Interviewer: The target is adenosylcobinamide kinase/adenosylcobinamide-phosphate guanylyltransferase from Bacillales: MHIFFGGAHNGKREYVKRLLGEKEAEWIEAGGLEKLPHPRRGTVVLAGMESYLSKNHSVEEEAVSDVMRFVDAADRDSLVLIITDIGRGIVPVDAHERWLRDTCGRLNQRLFKKAGRITRIWYGLAEEIR

The starting binder is an antibody Fv: VH: QVQLVQSGAEVKKPGSSVKVSCKASGGTFSSYAIHWVRQAPGQGLEYLGYIVVIIDVTNYNEKFKGRVTITADKSTSTAYMELSSLRSEDTAVYYCARIEYVVPPKDSDYWGQGTMVTVSS VL: DVVMTQSPLSLPVTLGQPASISCRSSQSKVDILGNHLLYWFQQRPGQSPRRLIYKASNRDSGVPDRFSGSGSGTDFTLKISRVEAEDVGVYYCMQEPGTLNTFGQGTKLEIK

Structure prediction before any mutation:
Amino acid sequence: MHIFFGGAHNGKREYVKRLLGEKEAEWIEAGGLEKLPHPRRGTVVLAGMESYLSKNHSVEEEAVSDVMRFVDAADRDSLVLIITDIGRGIVPVDAHERWLRDTCGRLNQRLFKKAGRITRIWYGLAEEIR
Amino acid sequence: QVQLVQSGAEVKKPGSSVKVSCKASGGTFSSYAIHWVRQAPGQGLEYLGYIVVIIDVTNYNEKFKGRVTITADKSTSTAYMELSSLRSEDTAVYYCARIEYVVPPKDSDYWGQGTMVTVSS
Amino acid sequence: DVVMTQSPLSLPVTLGQPASISCRSSQSKVDILGNHLLYWFQQRPGQSPRRLIYKASNRDSGVPDRFSGSGSGTDFTLKISRVEAEDVGVYYCMQEPGTLNTFGQGTKLEIK
């Protein structure tokens, strides 16, 4: 599993698209979905998990289990996750936004521990950190 | 130029703990994994685990079953490996390393000089 | 749970002759571009290890041309075209299996 991670608008999707080039991949933009599909064999790119979780979950354990079911079903060596770091700074006033920030933080820790490779995207630049 | 400098040799009794330091200089400390590897006398390399400071991630070889703890202090650019409940078979040289490459590679890998830990009664 | 197996474990070689070291993995590991996640390290007597080869076949900076890596799937080879006295040491293959790295047992190269 290869994770590409960074802040919003740092060019993560564009970088991964250039990296894969003409290689066939299933791109899953989760943000508009009500359910994660079963991943196809081969290269799969999952992006927009933060918006997906915000829309579809309010219990951390269920949110984590949902994503981990997808990850466990994918071809691990060919799985790409695009993760947006949704933040440090001022704690959100809205309870759901606080829940999402905390849930994504803990989920990302589990995903990072399972990743073979981790690349940070920063202003269109890539840094291999693992 | 990146350099990794480790703490000096240690002699320990069985059942005690050891904490080896690895100070990074000449580069970005928090953005790369710091790996820990050991080598018993006359034996091969054995992987212990790694830390990546910027994402607050640690991973450990299951063989050590909670005896190893890897930490870092960003303010001093120093990584630490602590091994507890020491046994005579833990006698080894302990290395820290940065082994990720940059494409195109500008740098090679970087290894500390090693820290000899001797566990004896 | 990847197992890396090297052969031979001891390799006496005459100066100027070729050397070949084999590494087998229990599982094929590739990145998302299909590059094999296999590395070769050299450890000279009394020194820390040094990377020679990354992603099966790419020489690291400053590594002499007499070193070459090859292989695919689960079978990989490190070759030295003409062994020099400075090549004495132990050679390790390593693979990045998911979350952790795994070393082979090592091959001790010695001059006859």
């Amino acid at each position: 599993m290869h994770i590409f991670f960074g802040g919003a608008h740092n060019g993560k999707r564009e970088y991964v698209k250039r990296l894969l080039g003409e290689k066939e991949a299933e791109w899953i933009e989760a943000g508009g979905l009500e359910k994660l599909p079963h991943p196809r064999r081969g290269t799969v790119v999952l992006a927009g998990m933060e918006s997906y979780l915000s829309k579809n979950h309010s219990v951390e354990e269920e949110a984590v289990s949902d994503v981990m079911r997808f990850v466990d079903a994918a071809d691990r060596d060919s799985l790409v996750l695009i993760i947006t770091d949704i933040g440090r700074g001022i704690v959100p006033v809205d309870a759901h936004e606080r829940w999402l920030r905390d849930t994504c933080g803990r989920l990302n820790q589990r995903l990072f521990k399972k990743a073979g490779r981790i690349t940070r995207i920063w202003y269109g630049l890539a840094e291999e950190i693992r | 130029q990146v350099q990794l400098v480790q703490s000096g040799a240690e002699v320990k009794k069985p059942g005690s703990s050891v904490k080896v330091s690895c100070k990074a200089s000449g580069g970005t400390f928090s953005s790369y994994a710091i790996h820990w590897v050991r080598q018993a006398p006359g034996q091969g390399l054995e992987y212990l685990g790694y830390i990546v400071v910027i994402i607050d991630v640690t991973n450990y070889n299951e063989k050590f079953k909670g005896r190893v703890t890897i930490t870092a202090d960003k303010s001093t650019s120093t990584a630490y490996m602590e091994l507890s409940s020491l046994r005579s078979e833990d006698t080894a040289v302990y290395y820290c390393a940065r082994i990720e490459y940059v494409v195109p590679p500008k740098d090679s890998d970087y290894w500390g000089q090693g820290t000899m830990v001797t566990v004896s009664s | 749970d990847v197992v890396m197996t090297q052969s031979p474990l001891s390799l006496p070689v005459t100066l100027g002759q070729p050397a070949s070291i084999s590494c087998r993995s229990s599982q094929s590991k590739v990145d998302i571009l299909g590059n094999h996640l296999l590395y070769w390290f050299q450890q000279r007597p009394g020194q820390s290890p040094r990377r020679l080869i990354y992603k099966a076949s790419n020489r690291d900076s400053g590594v002499p041309d007499r070193f070459s890596g090859s292989g695919s799937g689960t079978d990989f080879t490190l070759k030295i075209s003409r062994v020099e006295a400075e090549d004495v040491g132990v050679y390790y293959c390593m693979q990045e299996p998911g979350t952790l790295n795994t070393f082979g047992q090592g091959t001790k190269l010695e001059i006859k």

How does it sit?

Designer: Take HC and LC as its heavy and light chains, with every chain numbered sequentially. HC I55 rests against hydrophobic target residues F5, F112, I118 and I129, while LC I32 and L33 cover a patch formed by target F4, L19, L20 and V80. Both chains meet around target R130. These structures and all effects on binding are computed estimates, untested by experiment.

Interviewer: Would you expect the first mutation, HC N59->Y, to help this binder engage the target?

Designer: No, it should hinder engagement severely. This CDR-H2 asparagine hydrogen-bonds to the backbone of target K113. Tyrosine is probably too long to do the same, though the variant has no reliably modeled position to inspect.

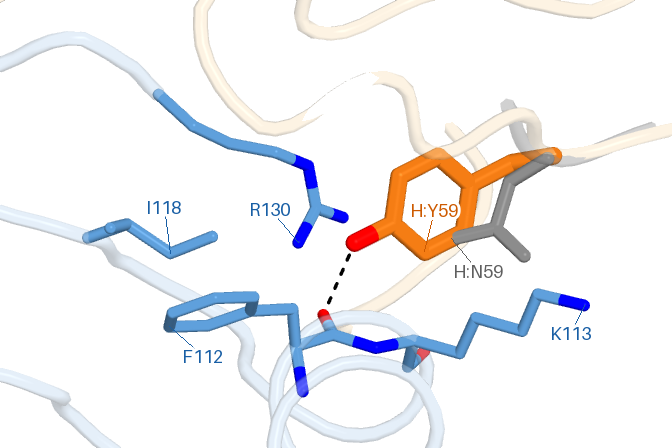
HC N59->Y near target F112, K113 and I118, with the old side chain gray, the new one orange and target residues blue. Only one of the repeated predictions is pictured each time, with dashes for its possible hydrogen bonds; a bond that most other predictions lack is treated as absent in the text.

Interviewer: If we swap in HC I54->W, does the binder hold on any differently?

Designer: Yes, it is predicted to lose much of its hold. The isoleucine, also in CDR-H2, lies against target R120. With tryptophan, no dependable binding arrangement emerges, so I can only infer that the rigid double ring fits poorly.

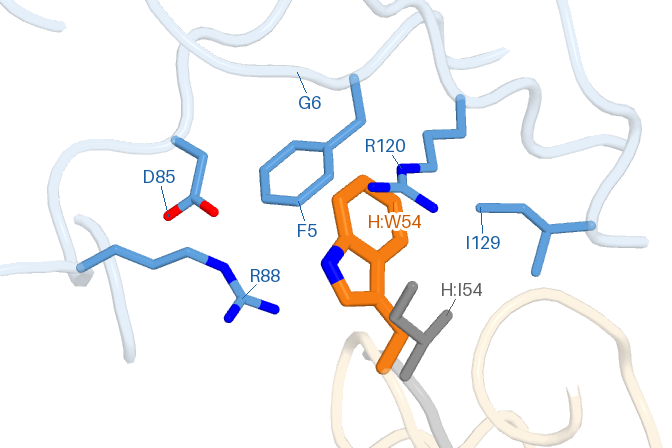
HC I54->W with target F5, R88, R120 and I129.

Interviewer: Up, down, or flat: binding after HC N59->D/LC E96->L?

Designer: Far down, by prediction. Aspartate lacks the amide donor that HC N59 can offer the target K113 backbone, and leucine removes a negative charge from CDR-L3 near target R117 and R130. Either could hurt, but the mutations come together and the variant's placement is uncertain.

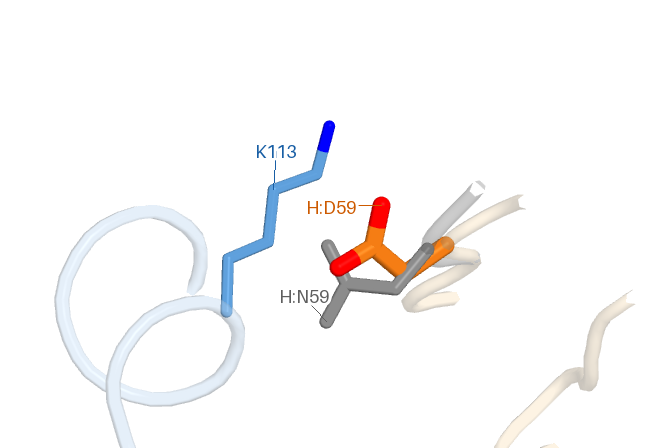
HC N59->D beside target K113.

Interviewer: Should HC Y32->M help engagement?

Designer: Yes, it is expected to help, and it becomes the running best. The CDR-H1 tyrosine only grazes target E127, E128 and I129, and methionine just brushes I129. HC A33 loses its backbone hydrogen bond to that same residue, and HC I55 its packing there, so the contacts don't explain the gain.

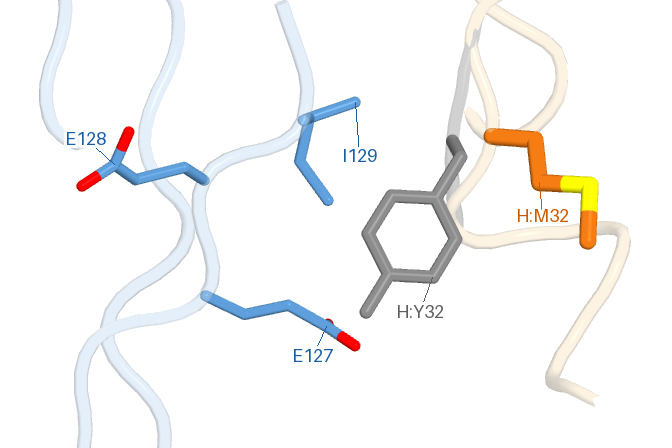
HC Y32->M alongside target E127, E128 and I129.

Interviewer: With that carried forward, does LC I32->T change the hold?

Designer: Yes, the modeled hold is far weaker. In the running best, this CDR-L1 isoleucine nestles among target H2, F4, L20, S78 and V80. Smaller, polar threonine probably covers that largely hydrophobic surface poorly, although the variant cannot be placed with confidence.

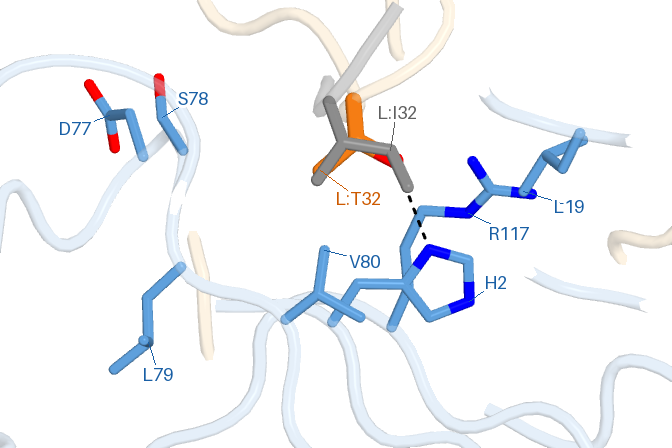
LC I32->T among target H2, L19, S78 and V80.

Interviewer: Which way does binding go after HC N59->F/LC G98->E?

Designer: Sharply down in the prediction. Phenylalanine's side chain cannot hydrogen-bond to the target K113 backbone. The CDR-L3 glycine skims target A115, G116 and R130, where glutamate may lack room. There is no trustworthy structure for the pair, and I can't divide the blame.

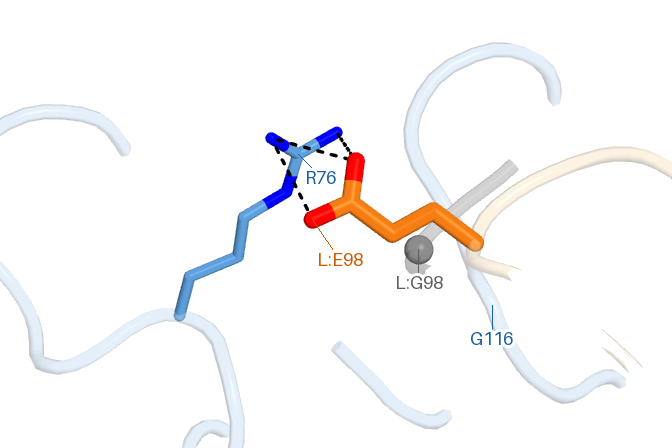
LC G98->E with target R76 and G116.

Interviewer: Would you expect HC I54->M to help?

Designer: Yes, predicted engagement improves, making this the running best. Methionine keeps the contact with target R120 and also reaches I129. HC V52 and I55 gain packing against target I129 too, and HC A33 against target R130. A flexible, unbranched chain plausibly settles along these strands where tryptophan cannot.

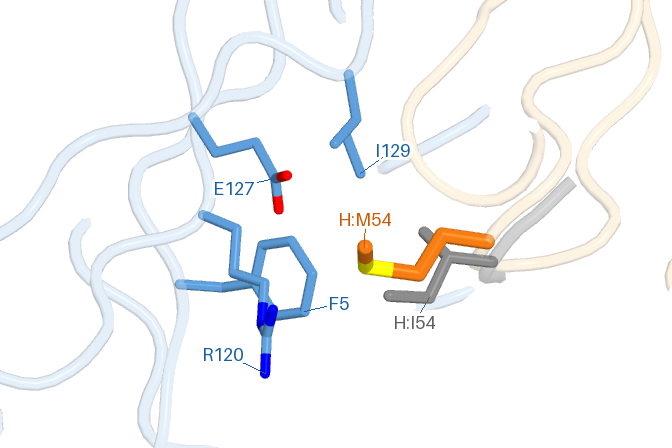
HC I54->M near target F5, R120 and I129.

Interviewer: If HC N59->Y goes into this background, is the hold any different?

Designer: Yes, it is again computed to be far weaker. Tyrosine only brushes target K113, without the asparagine's hydrogen bond, and HC T58 loses its backbone bond there. HC E100 also loses its packing and salt bridge with target R130. New contacts, including a hydrogen bond from HC Y50 to target R130, apparently fail to compensate.

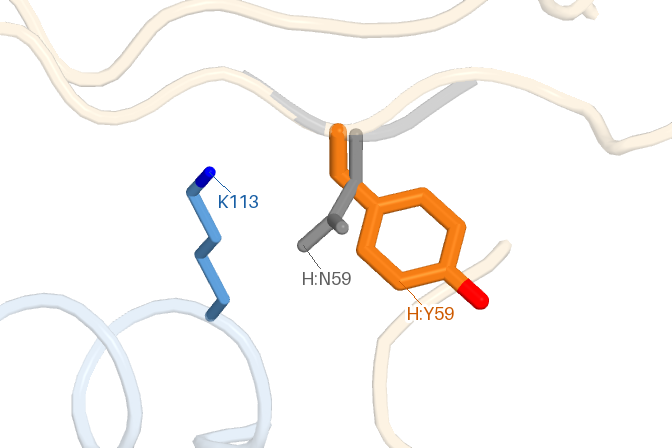
HC N59->Y next to target K113.

Interviewer: Up, down, or flat for HC S31->I/LC S28->D?

Designer: Predicted binding goes down. The CDR-H1 serine hydrogen-bonds to target E127, which isoleucine's side chain cannot do, and the salt bridge from HC E100 to target R130 disappears. LC position 28 hardly meets target D77 either way, though aspartate brings a like charge near it. The lost bonds are a plausible cause, but this step isolates neither mutation.

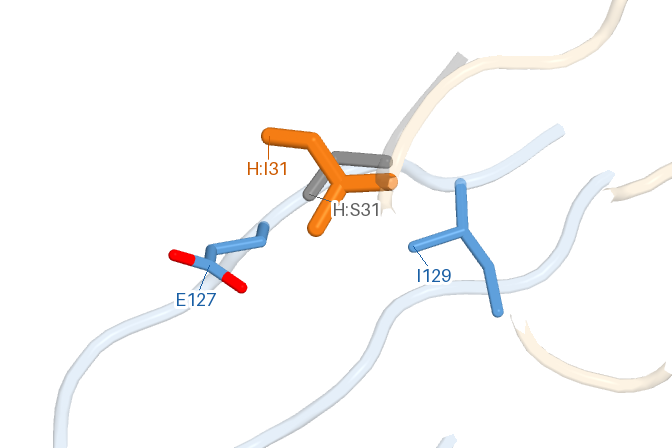
HC S31->I with target E127 and I129.

Interviewer: Would HC H35->E/HC E100->R help the binder engage?

Designer: Yes, the prediction says it should, and both join the running best. The salt bridge to target R130 passes from HC position 100 in CDR-H3 to HC position 35 in CDR-H1, where histidine had made little contact. HC R100 hydrogen-bonds to the target G116 backbone, despite sitting near the positive target R117 and R130. HC Y47 gains a hydrogen bond to target R130, and the HC Y101 backbone one to target R117. The rearranged network seems to outweigh the repulsion, and the credit belongs to the pair.

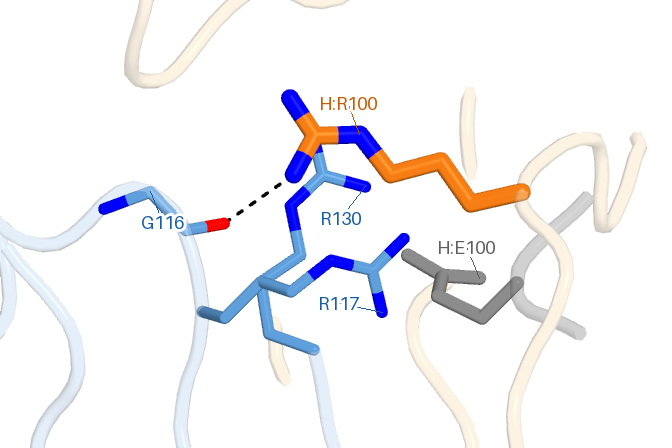
HC E100->R among target G116, R117 and R130.

Interviewer: Does swapping in HC I55->W alter the hold?

Designer: Yes, the expected hold weakens greatly. Tryptophan still meets target F5 and F112 and keeps the backbone bond to Q109, but gives up the isoleucine's contacts with target I118 and I129. Neighboring HC M54 also comes off target I129. This hydrophobic site appears to need a particular shape more than extra bulk.

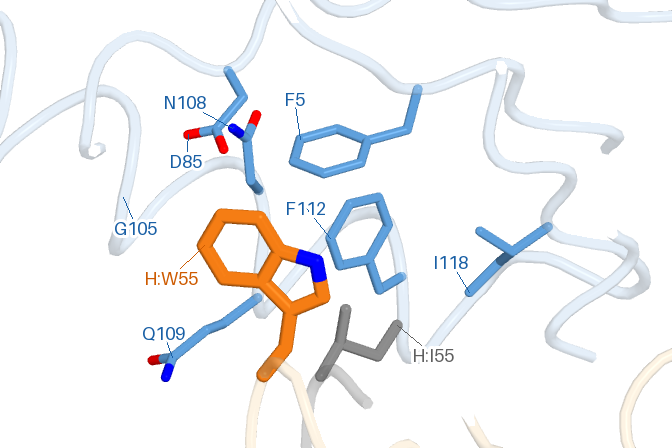
HC I55->W with target F5, Q109, F112 and I118.

Interviewer: And binding after HC P104->L: up, down, or flat?

Designer: Flat, as modeled, so proline stays. Both residues sit at the fringe of the interface, with CDR-H3 just grazing the target around A126. HC V103 loses a backbone bond to target E128 while HC R100 is no longer close to the like charge of target R117, changes that may offset each other.

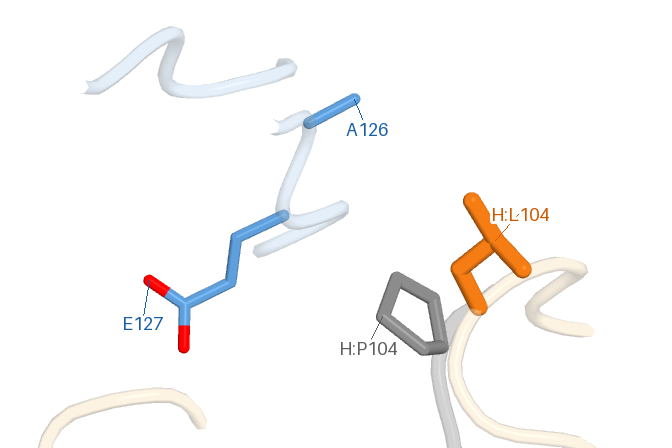
HC P104->L beside target A126 and E127.

Interviewer: Do you expect HC V102->G/LC T99->V to help engagement?

Designer: No, predicted engagement seems unaffected, and neither is kept. Glycine trades packing against target E128 for a backbone hydrogen bond. LC V99 keeps the threonine's contact with target K114 and backbone bond to R130, and adds A115, suggesting the hydroxyl is dispensable. HC R100 loses its bond to target G116 but also its close approaches to like charges.

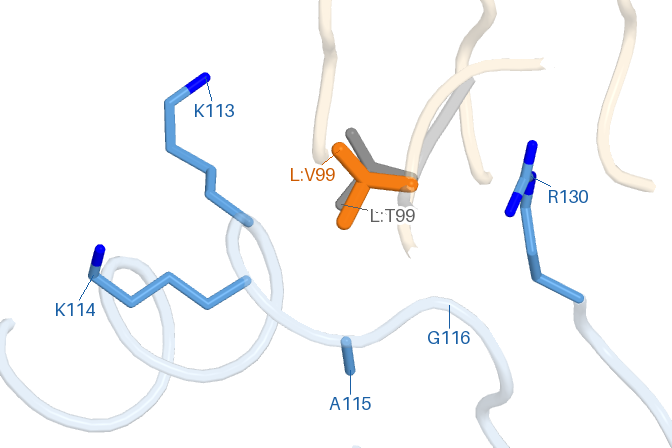
LC T99->V near target K114, A115 and R130.

Interviewer: With HC N59->E/LC I32->P, does it hold on differently?

Designer: Yes, far less well in the model. Glutamate loses the hydrogen bond to the target K113 backbone. Proline keeps target S78 and V80 and gains a backbone bond to T43, but leaves H2 and F4. HC I55 also loses target F5 and I118. Both hydrophobic patches suffer, though each mutation's share is unknown.

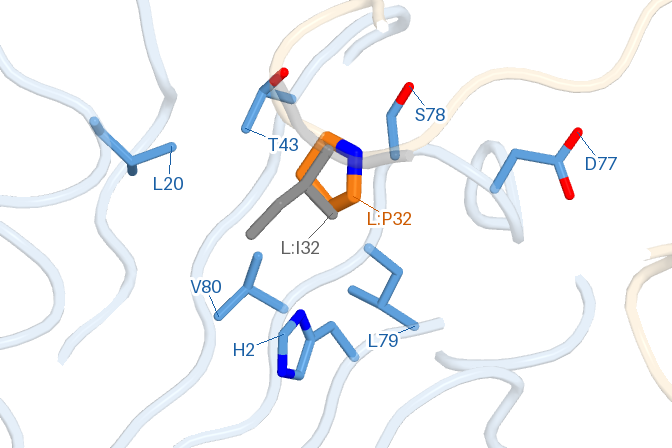
LC I32->P among target H2, T43, S78 and V80.

Interviewer: Up, down, or flat after LC K29->Y/LC T99->E?

Designer: Computed binding is steeply down. In CDR-L1, a salt bridge to target D77 gives way to tyrosine packing against target R76. LC E99 retains the threonine's contacts, but target R130 loses its bonds to HC E35 and Y47 while gaining one to HC Y50. Disturbing either charged site could account for the drop.

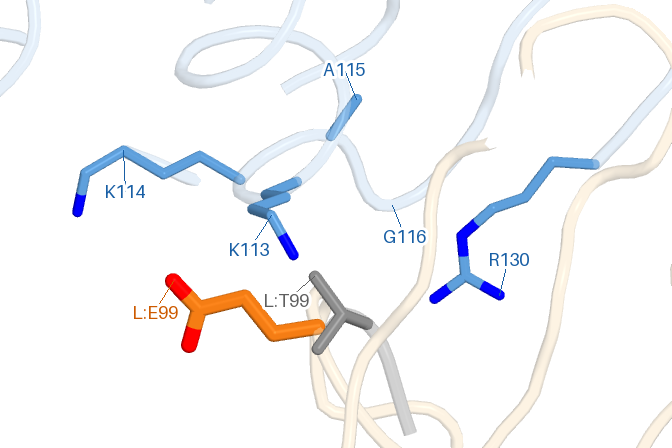
LC T99->E with target K114, G116 and R130.

Interviewer: Which design comes out best overall?

Designer: The one carrying HC Y32->M/HC H35->E/HC I54->M/HC E100->R. It is predicted to bind far better than the start, with a confidently modeled interface. Its sequence is: VH: QVQLVQSGAEVKKPGSSVKVSCKASGGTFSSMAIEWVRQAPGQGLEYLGYIVVMIDVTNYNEKFKGRVTITADKSTSTAYMELSSLRSEDTAVYYCARIRYVVPPKDSDYWGQGTMVTVSS VL: DVVMTQSPLSLPVTLGQPASISCRSSQSKVDILGNHLLYWFQQRPGQSPRRLIYKASNRDSGVPDRFSGSGSGTDFTLKISRVEAEDVGVYYCMQEPGTLNTFGQGTKLEIK

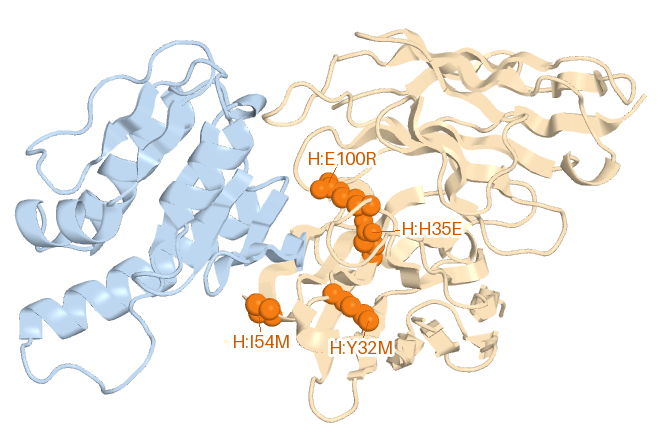
The whole final complex, with the target pale blue, the binder pale orange and side chains that differ from the start as orange spheres.

Interviewer: So what does this target want from a binder?

Designer: The predictions favor medium-sized hydrophobic side chains: isoleucine at HC 55 against target F5, F112, I118 and I129, flexible methionine at HC 54 across target R120 and I129, and isoleucine at LC 32 over target F4 and V80. They also prefer methionine to tyrosine at HC 32, for unclear reasons.

Around those patches they favor well-placed polar groups. HC N59 bonds to the target K113 backbone, and every variant replacing it fares far worse. HC E35 and R100, as a pair, engage target R130 and G116. HC S31 at target E127 and LC K29 at target D77 look worth keeping, though that evidence comes from paired mutations.

HC 102, HC 104 and LC 99 appear to allow some variation. What the predictions discourage is tryptophan at HC 54 or 55, a small polar residue at LC 32, and changes that leave target R130 without its salt bridge.